Side-chain swaps in a minibinder against a DUF4304 domain-containing protein

The target was a DUF4304 domain-containing protein from a Gammaproteobacteria bacterium.

Target sequence: MRDPSHPHPFAMEYLEQLVTEWYEYKGYFVRRDLWVGLEPDGSYECELDVVAYHTEDNHLVQIEILRDALSWASREDHFRTKFDAGRKYLHRMVAASPPPTLEQIALIGLEERARRRAIAGARIVWIPDLLAMIFGQLRAIAMASNVAPDRWPLLHTLHYVAEYRETVCDVLMPAEARRTT

Starting binder sequence: MTYEEAKAELDRVAQEAKTIPKDNREFQHRVDRALLHVVFVYDATSTSPDKPEEIQQLHQRAFALFLKVSNQ

All structures and binding outcomes here were predicted by a model, and none was measured.

Round 1 made the swap L67F in the starting design, the first baseline. Leu67, in the binder's third helix, rested against the target's Phe29. Predicted affinity fell sharply. The model could not place the variant with confidence, so there were no new contacts to read, but a rigid ring may have been too bulky for the space that leucine filled.

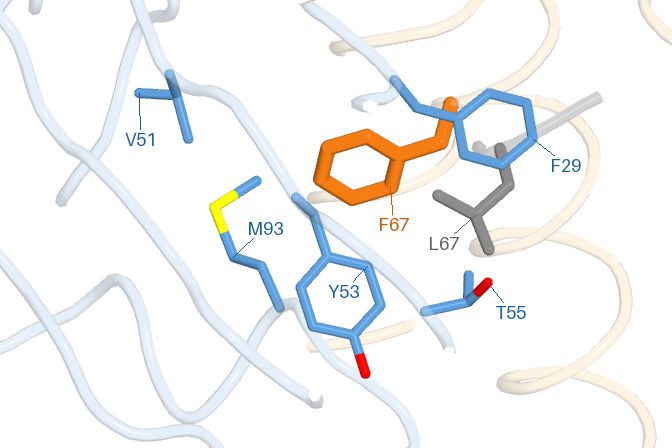
L67F near the target's Phe29 and Tyr53, with the old side chain in gray, the new one in orange and target residues in blue. Throughout, dashed lines are the polar contacts of just the one model drawn; only those that persist from model to model count as bonds in the text.

Round 2 tried F63I on the same helix, where Phe63 lay against the target's Tyr53, Met93, Val94 and Ala95. Predicted binding was much weaker, and no reliable complex emerged. Isoleucine is also hydrophobic, but it is smaller and branches near the backbone, so it probably could not cover this patch as a flat ring did.

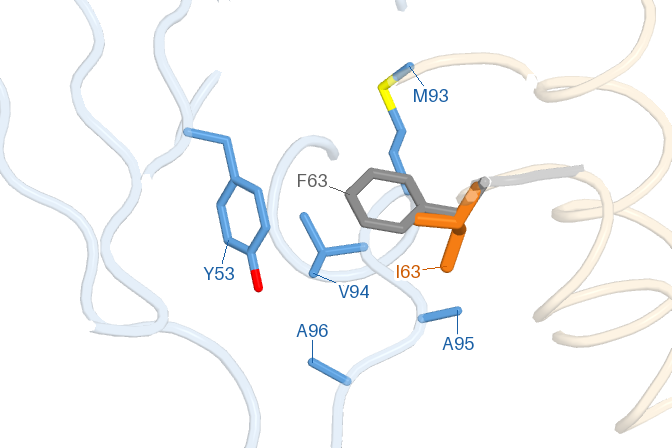
F63I, overlaid on the earlier pose, beside the target's Tyr53, Met93, Val94 and Ala95.

Round 3 combined D32S+L36Y+H59R+S70V. In the binder's second helix, Asp32 formed a salt bridge with the target's Arg31 and touched Leu34, while Leu36 met Leu38, Tyr44 and Met93. The binder's His59 hydrogen-bonded to the target's Arg92 backbone and touched Ala95, and its Ser70 sat against Phe29 and Arg31. This variant was far less likely to bind, by the model, and its placement was uncertain. Serine could not preserve the salt bridge, but no single swap could be blamed.

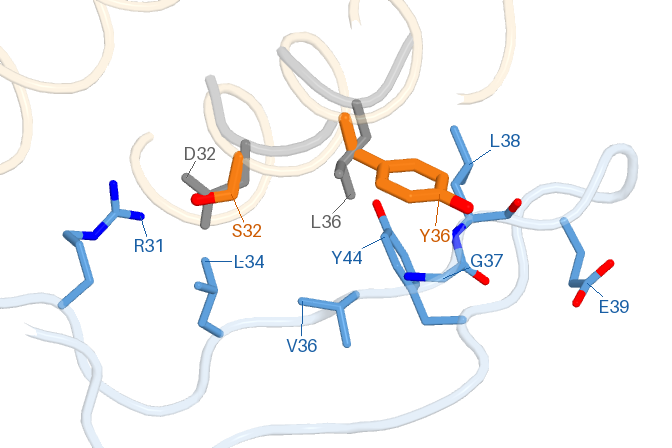
L36Y and D32S, overlaid on the earlier pose, near the target's Arg31, Leu34, Leu38 and Tyr44.

Round 4 tested L36Q alone, replacing the leucine that touched the target's Leu38, Tyr44 and Met93. Predicted affinity rose, and this design became the baseline. Gln36 stayed against Leu38 and hydrogen-bonded to the target's backbone at Trp35, Gly37 and Leu38, although the binder's Gln28 lost a backbone hydrogen bond to Arg31. The gain likely came from giving exposed backbone a polar partner, which leucine's side chain could not be.

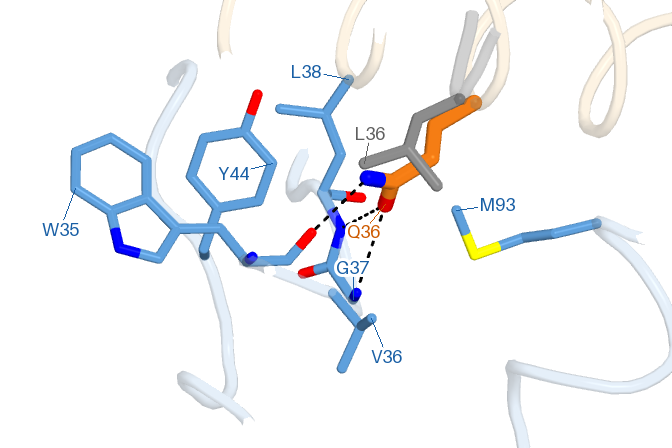
L36Q beside the target's Trp35, Gly37, Leu38, Tyr44 and Met93.

Round 5 introduced Q60F+F63Y+F66D+S70I along the binder's third helix and tail. Gln60 only grazed the target's Ala95, Phe63 covered the patch around Met93, Phe66 leaned on Arg31 and Leu34, and Ser70 touched Phe29 and Arg31. The modelled interaction got much weaker, with no dependable binding arrangement. Putting a hydroxyl and a charge on largely nonpolar surfaces may have been costly, though these effects were not separated from the other swaps.

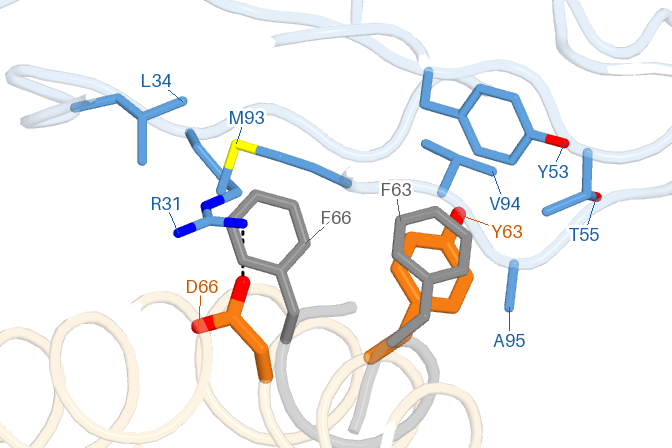
F63Y and F66D near the target's Arg31, Leu34, Tyr53 and Met93.

Round 6 brought in V13A+F40I+D43E+Q60R. The binder's Val13, in the first helix, and Phe40, in the second, had no lasting contact with the target. Its Asp43 formed a salt bridge with the target's Arg92, and its Gln60 brushed Ala95. Predicted binding was stronger, and all four swaps joined L36Q in the baseline. Glu43 kept the bridge and also lay against Arg92, Arg60 settled onto Ala95, and Ala13 and Ile40 remained out of steady contact. The binder's Gln36 also gained contact with Met93, and its Gln72 with Gly27. Longer side chains at 43 and 60 plausibly helped, but no swap was tested alone.

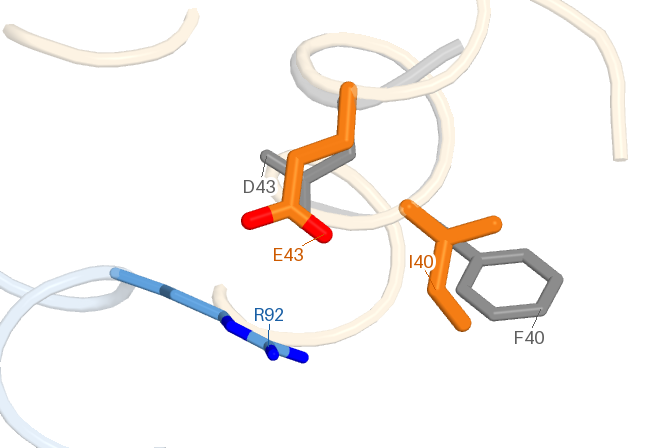
D43E and F40I, shown with the target's Arg92.

Round 7 made Q28W in the second helix, where the binder's Gln28 rested against the target's Arg31. Predicted affinity was far lower. The binder shifted, and Trp28 found no stable partner. Its Arg25 lost a hydrogen bond to the target's Arg32 backbone, and its Leu35 and Gln36 came away from Met93. The large indole probably did not fit the original arrangement.

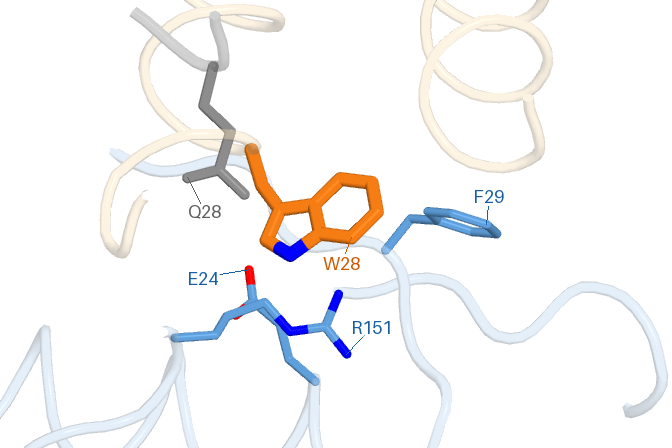
Q28W, with the old binder overlaid on the new pose, near the target's Glu24, Phe29 and Arg151.

Round 8 tried E43H, replacing the glutamate that lay along the target's Arg92 and paired with its charge. The modelled interaction got far weaker. The binder moved, His43 made no consistent contact, and distant interactions at the binder's Arg25, Gln28 and Gln72 were lost. Histidine carries no negative charge, so the salt bridge may have been holding the whole binder in position.

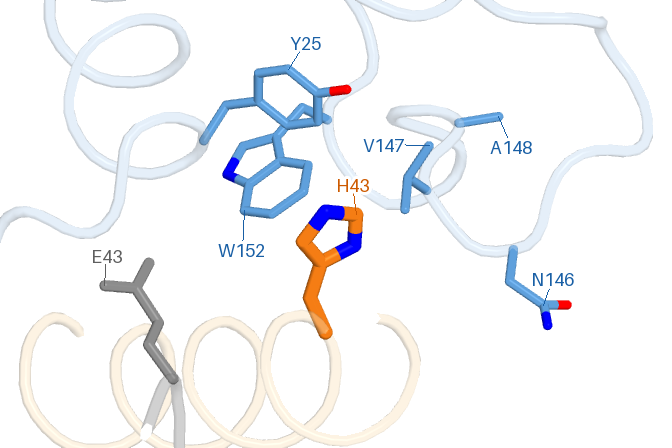
E43H, with the old binder overlaid on the new pose, near the target's Tyr25, Asn146 and Trp152.

Round 9 changed the same partner of the target's Arg92 with E43A. Predicted affinity dropped steeply, and the model settled on no trustworthy complex. Alanine is small and suits helices, so crowding was an unlikely cause. Together with the histidine result, this pointed to the missing negative charge.

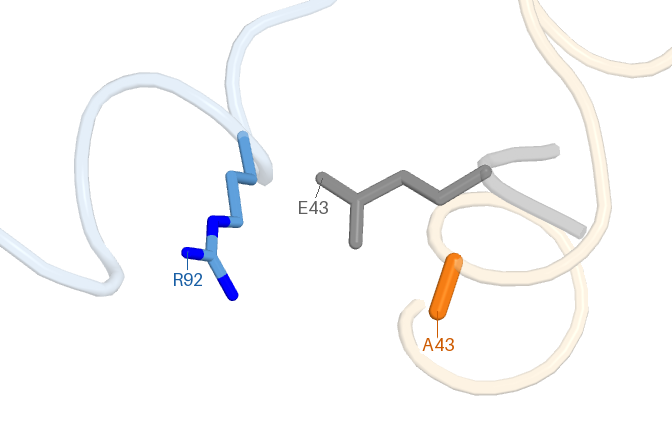
E43A, overlaid on the earlier pose, opposite the target's Arg92.

Round 10 tested S70V by itself. Ser70, in the binder's tail, nestled against the target's Phe29 and Arg31. Predicted binding was far weaker, and the binder's position became uncertain. Valine's branched, nonpolar side chain may have suited this spot poorly, though no contacts were available to confirm that. The swap could have been enough to account for round 3.

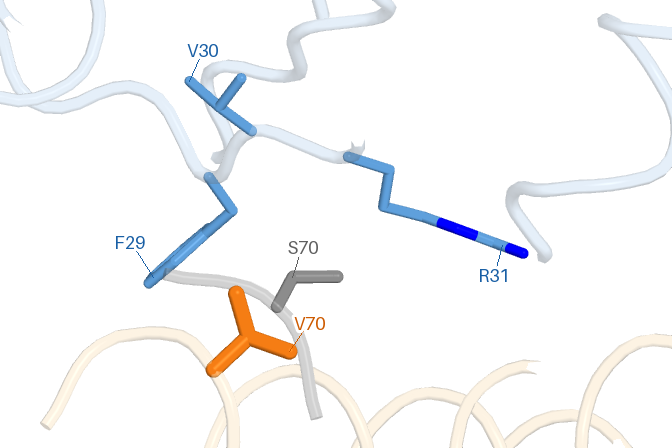
S70V beside the target's Phe29, Val30 and Arg31.

Round 11 made F63K, at the ring that covered the target's Tyr53, Met93, Val94 and Ala95. By the model, the variant was much less likely to bind, and it could not be reliably positioned. Lysine probably lost the ring's broad contact, as isoleucine had, while bringing a charge onto a hydrophobic patch.

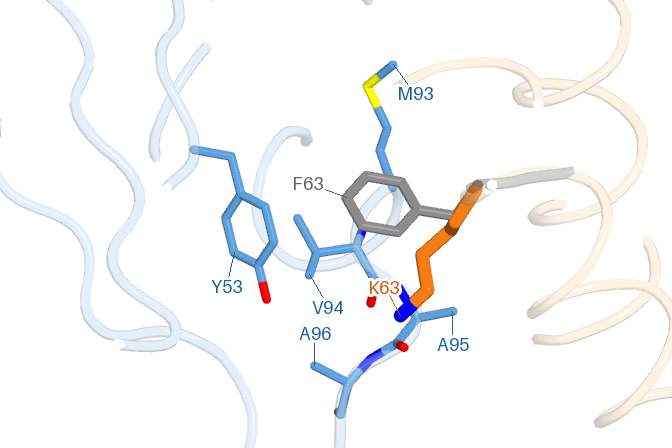
F63K, overlaid on the earlier pose, against the target's Tyr53, Met93, Val94 and Ala95.

Round 12 combined D32S+H37A+F66W+S70V. The binder's Asp32 paired with the target's Arg31, His37 touched Leu38, Phe66 met Arg31 and Leu34, and Ser70 met Phe29 and Arg31. Predicted affinity fell a long way. Ser32 and Ala37 only skimmed the target, Trp66 kept Arg31 but lost Leu34, and Val70 retained serine's neighbors. The binder's Ile40 reached Leu38, but its Glu43 no longer bridged to Arg92, and contacts at its Arg25 and Gln36 were lost. Losing both salt bridges likely mattered, although S70V had already been damaging alone.

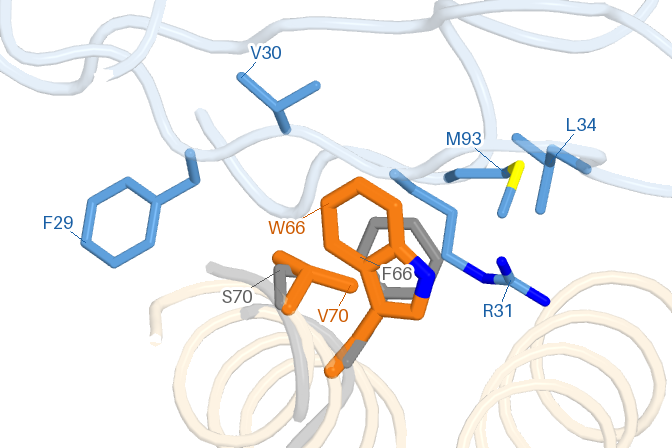
F66W and S70V near the target's Phe29, Arg31 and Leu34.

Round 13 introduced D32L+R33I+F63M+F66W. The binder's Asp32 bridged to the target's Arg31, and its Arg33 lightly touched Leu38, Gly42 and Tyr44. Its Phe63 lay on the Met93 patch and its Phe66 on Arg31 and Leu34. Predicted binding was much weaker, with no credible placement. Removing either the acid or the Phe63 ring could have been responsible, and the other swaps may have contributed.

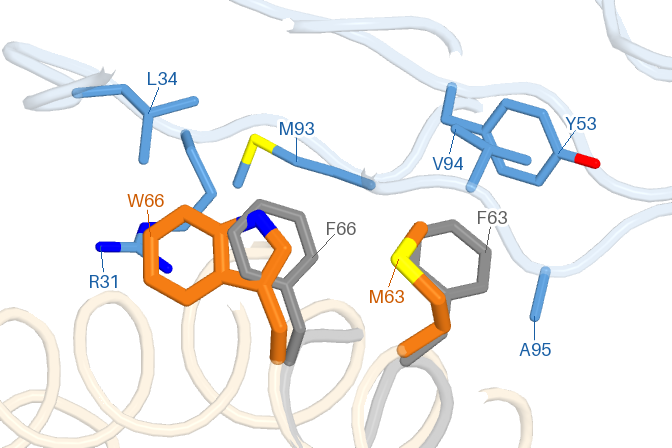
F63M and F66W, overlaid on the earlier pose, near the target's Arg31, Leu34, Tyr53 and Met93.

Round 14 tried H29F in the second helix, where the binder's His29 leaned on the target's Trp35. Predicted affinity was about the same, and the baseline kept histidine. The new phenylalanine held on to Trp35 and also reached the target's Tyr44. Either ring seemed adequate here, and an extra contact did not automatically bring a gain.

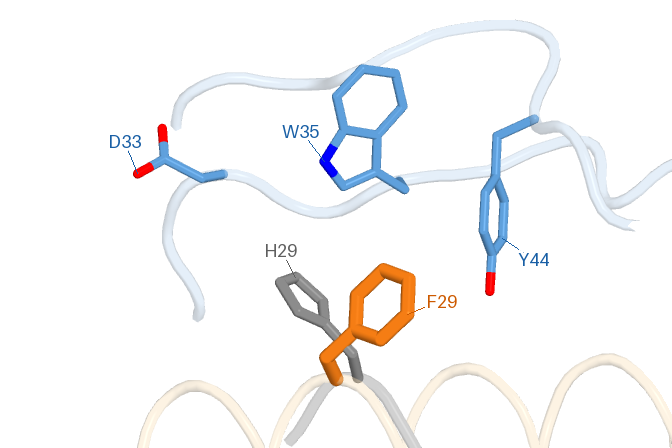
H29F beside the target's Asp33, Trp35 and Tyr44.

Round 15 made H29R+E43R+F66Y+Q72L. The binder's His29 touched the target's Trp35, Glu43 paired with Arg92, and Phe66 met Arg31 and Leu34. Its terminal Gln72 lay against the target's Gly27, Tyr28 and Phe29, with backbone hydrogen bonds involving Gly27 and Arg151. The modelled interaction got drastically weaker, leaving no well-defined complex. E43R set a positive charge opposite Arg92, a likely cause given rounds 8 and 9, though it was not isolated.

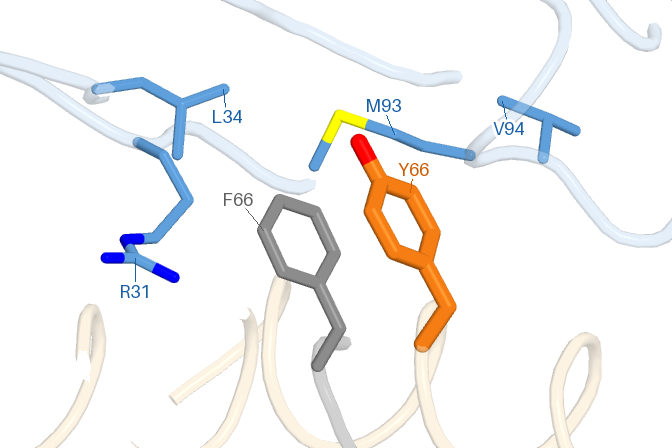
F66Y, overlaid on the earlier pose, near the target's Arg31, Leu34 and Met93.

Round 16 tested L35F, at a second-helix leucine resting on the target's Met93. Predicted affinity was lower. Phe35 still touched Met93, but the neighboring Gln36 of the binder traded Met93 for the target's Tyr44. The larger ring may have disturbed the local fit.

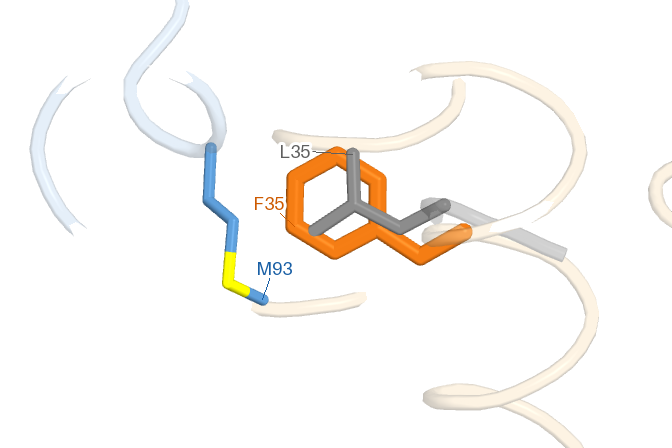
L35F beside the target's Met93.

Round 17 combined L35V+H59M+R60L+N71V. The binder's Leu35 touched the target's Met93, His59 hydrogen-bonded to the Arg92 backbone, and both His59 and Arg60 met Ala95. Its Asn71 touched Glu24 and formed a backbone-to-backbone hydrogen bond with Val30. Predicted binding was weaker. Val35 and Leu60 scarcely reached their partners, and Met59 touched Met93 and Ala95 without the hydrogen bond. Val71 kept the Val30 bond but moved from Glu24 to the target's Thr20, while the binder's Leu67 lost Tyr53 and its Gln72 lost Tyr28. The cost may have been spread over several loosened contacts.

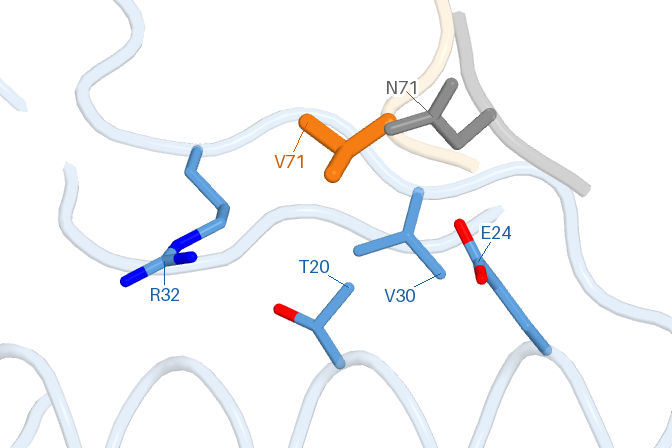
N71V near the target's Thr20, Glu24, Val30 and Arg32.

Round 18 tried Q36Y. The binder's Gln36 hydrogen-bonded to the target's backbone at Trp35, Gly37 and Leu38, and touched Leu38 and Met93. Predicted affinity was essentially unchanged, so glutamine stayed. Tyr36 kept only the Trp35 hydrogen bond but lay against Leu38, Tyr44 and Met93. The binder's His59 gained a bond to the Met93 backbone, while its Arg25 came close to the like-charged Arg31. Broader contact may have offset the lost bonds, which also suggested that tyrosine was not the main problem in round 3.

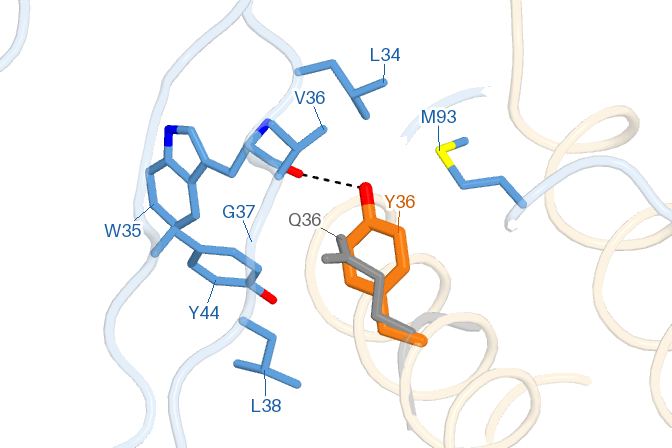
Q36Y beside the target's Trp35, Gly37, Leu38, Tyr44 and Met93.

The best design overall was the baseline from round 6, carrying V13A+L36Q+F40I+D43E+Q60R. Its predicted binding was far stronger than that of the start, and the model was confident in its interface.

Final binder sequence: MTYEEAKAELDRAAQEAKTIPKDNREFQHRVDRALQHVVIVYEATSTSPDKPEEIQQLHRRAFALFLKVSNQ

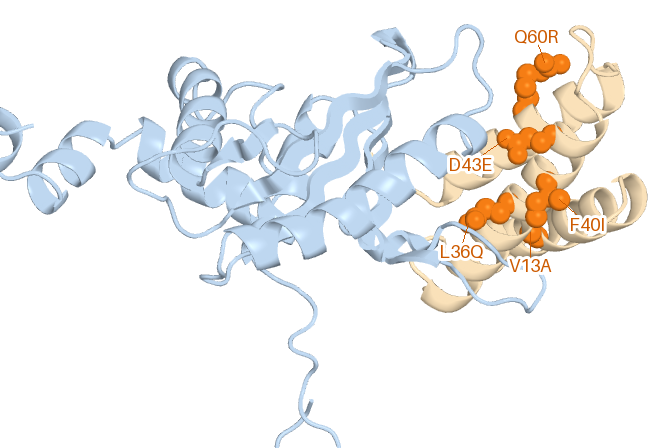
The whole final complex, with the target in pale blue, the binder in pale orange and the side chains that differ from the start as orange spheres.

The predictions favored a binder that gripped this target with its second and third helices and its tail. The clearest preferences were an acid at binder position 43, facing the target's Arg92, and phenylalanine at 63, covering Tyr53 and Met93 through Ala95. Position 36 did best with a side chain that could hydrogen-bond to the target's backbone at Trp35, either glutamine or tyrosine, and position 29 accepted either ring tested against Trp35. Leucine was favored at 35 against Met93 and at 67 against Phe29, as were glutamine at 28 and serine at 70, both beside Arg31.

The binder's Asp32, His59, Arg60 and Phe66, and the tail's Asn71 and Gln72, also contributed contacts, but they were changed only in combinations, so their individual value remained uncertain. The predictions argued against removing the negative charge at 43, replacing the ring at 63, enlarging 28, 35 or 67, and putting a branched hydrophobic side chain at 70.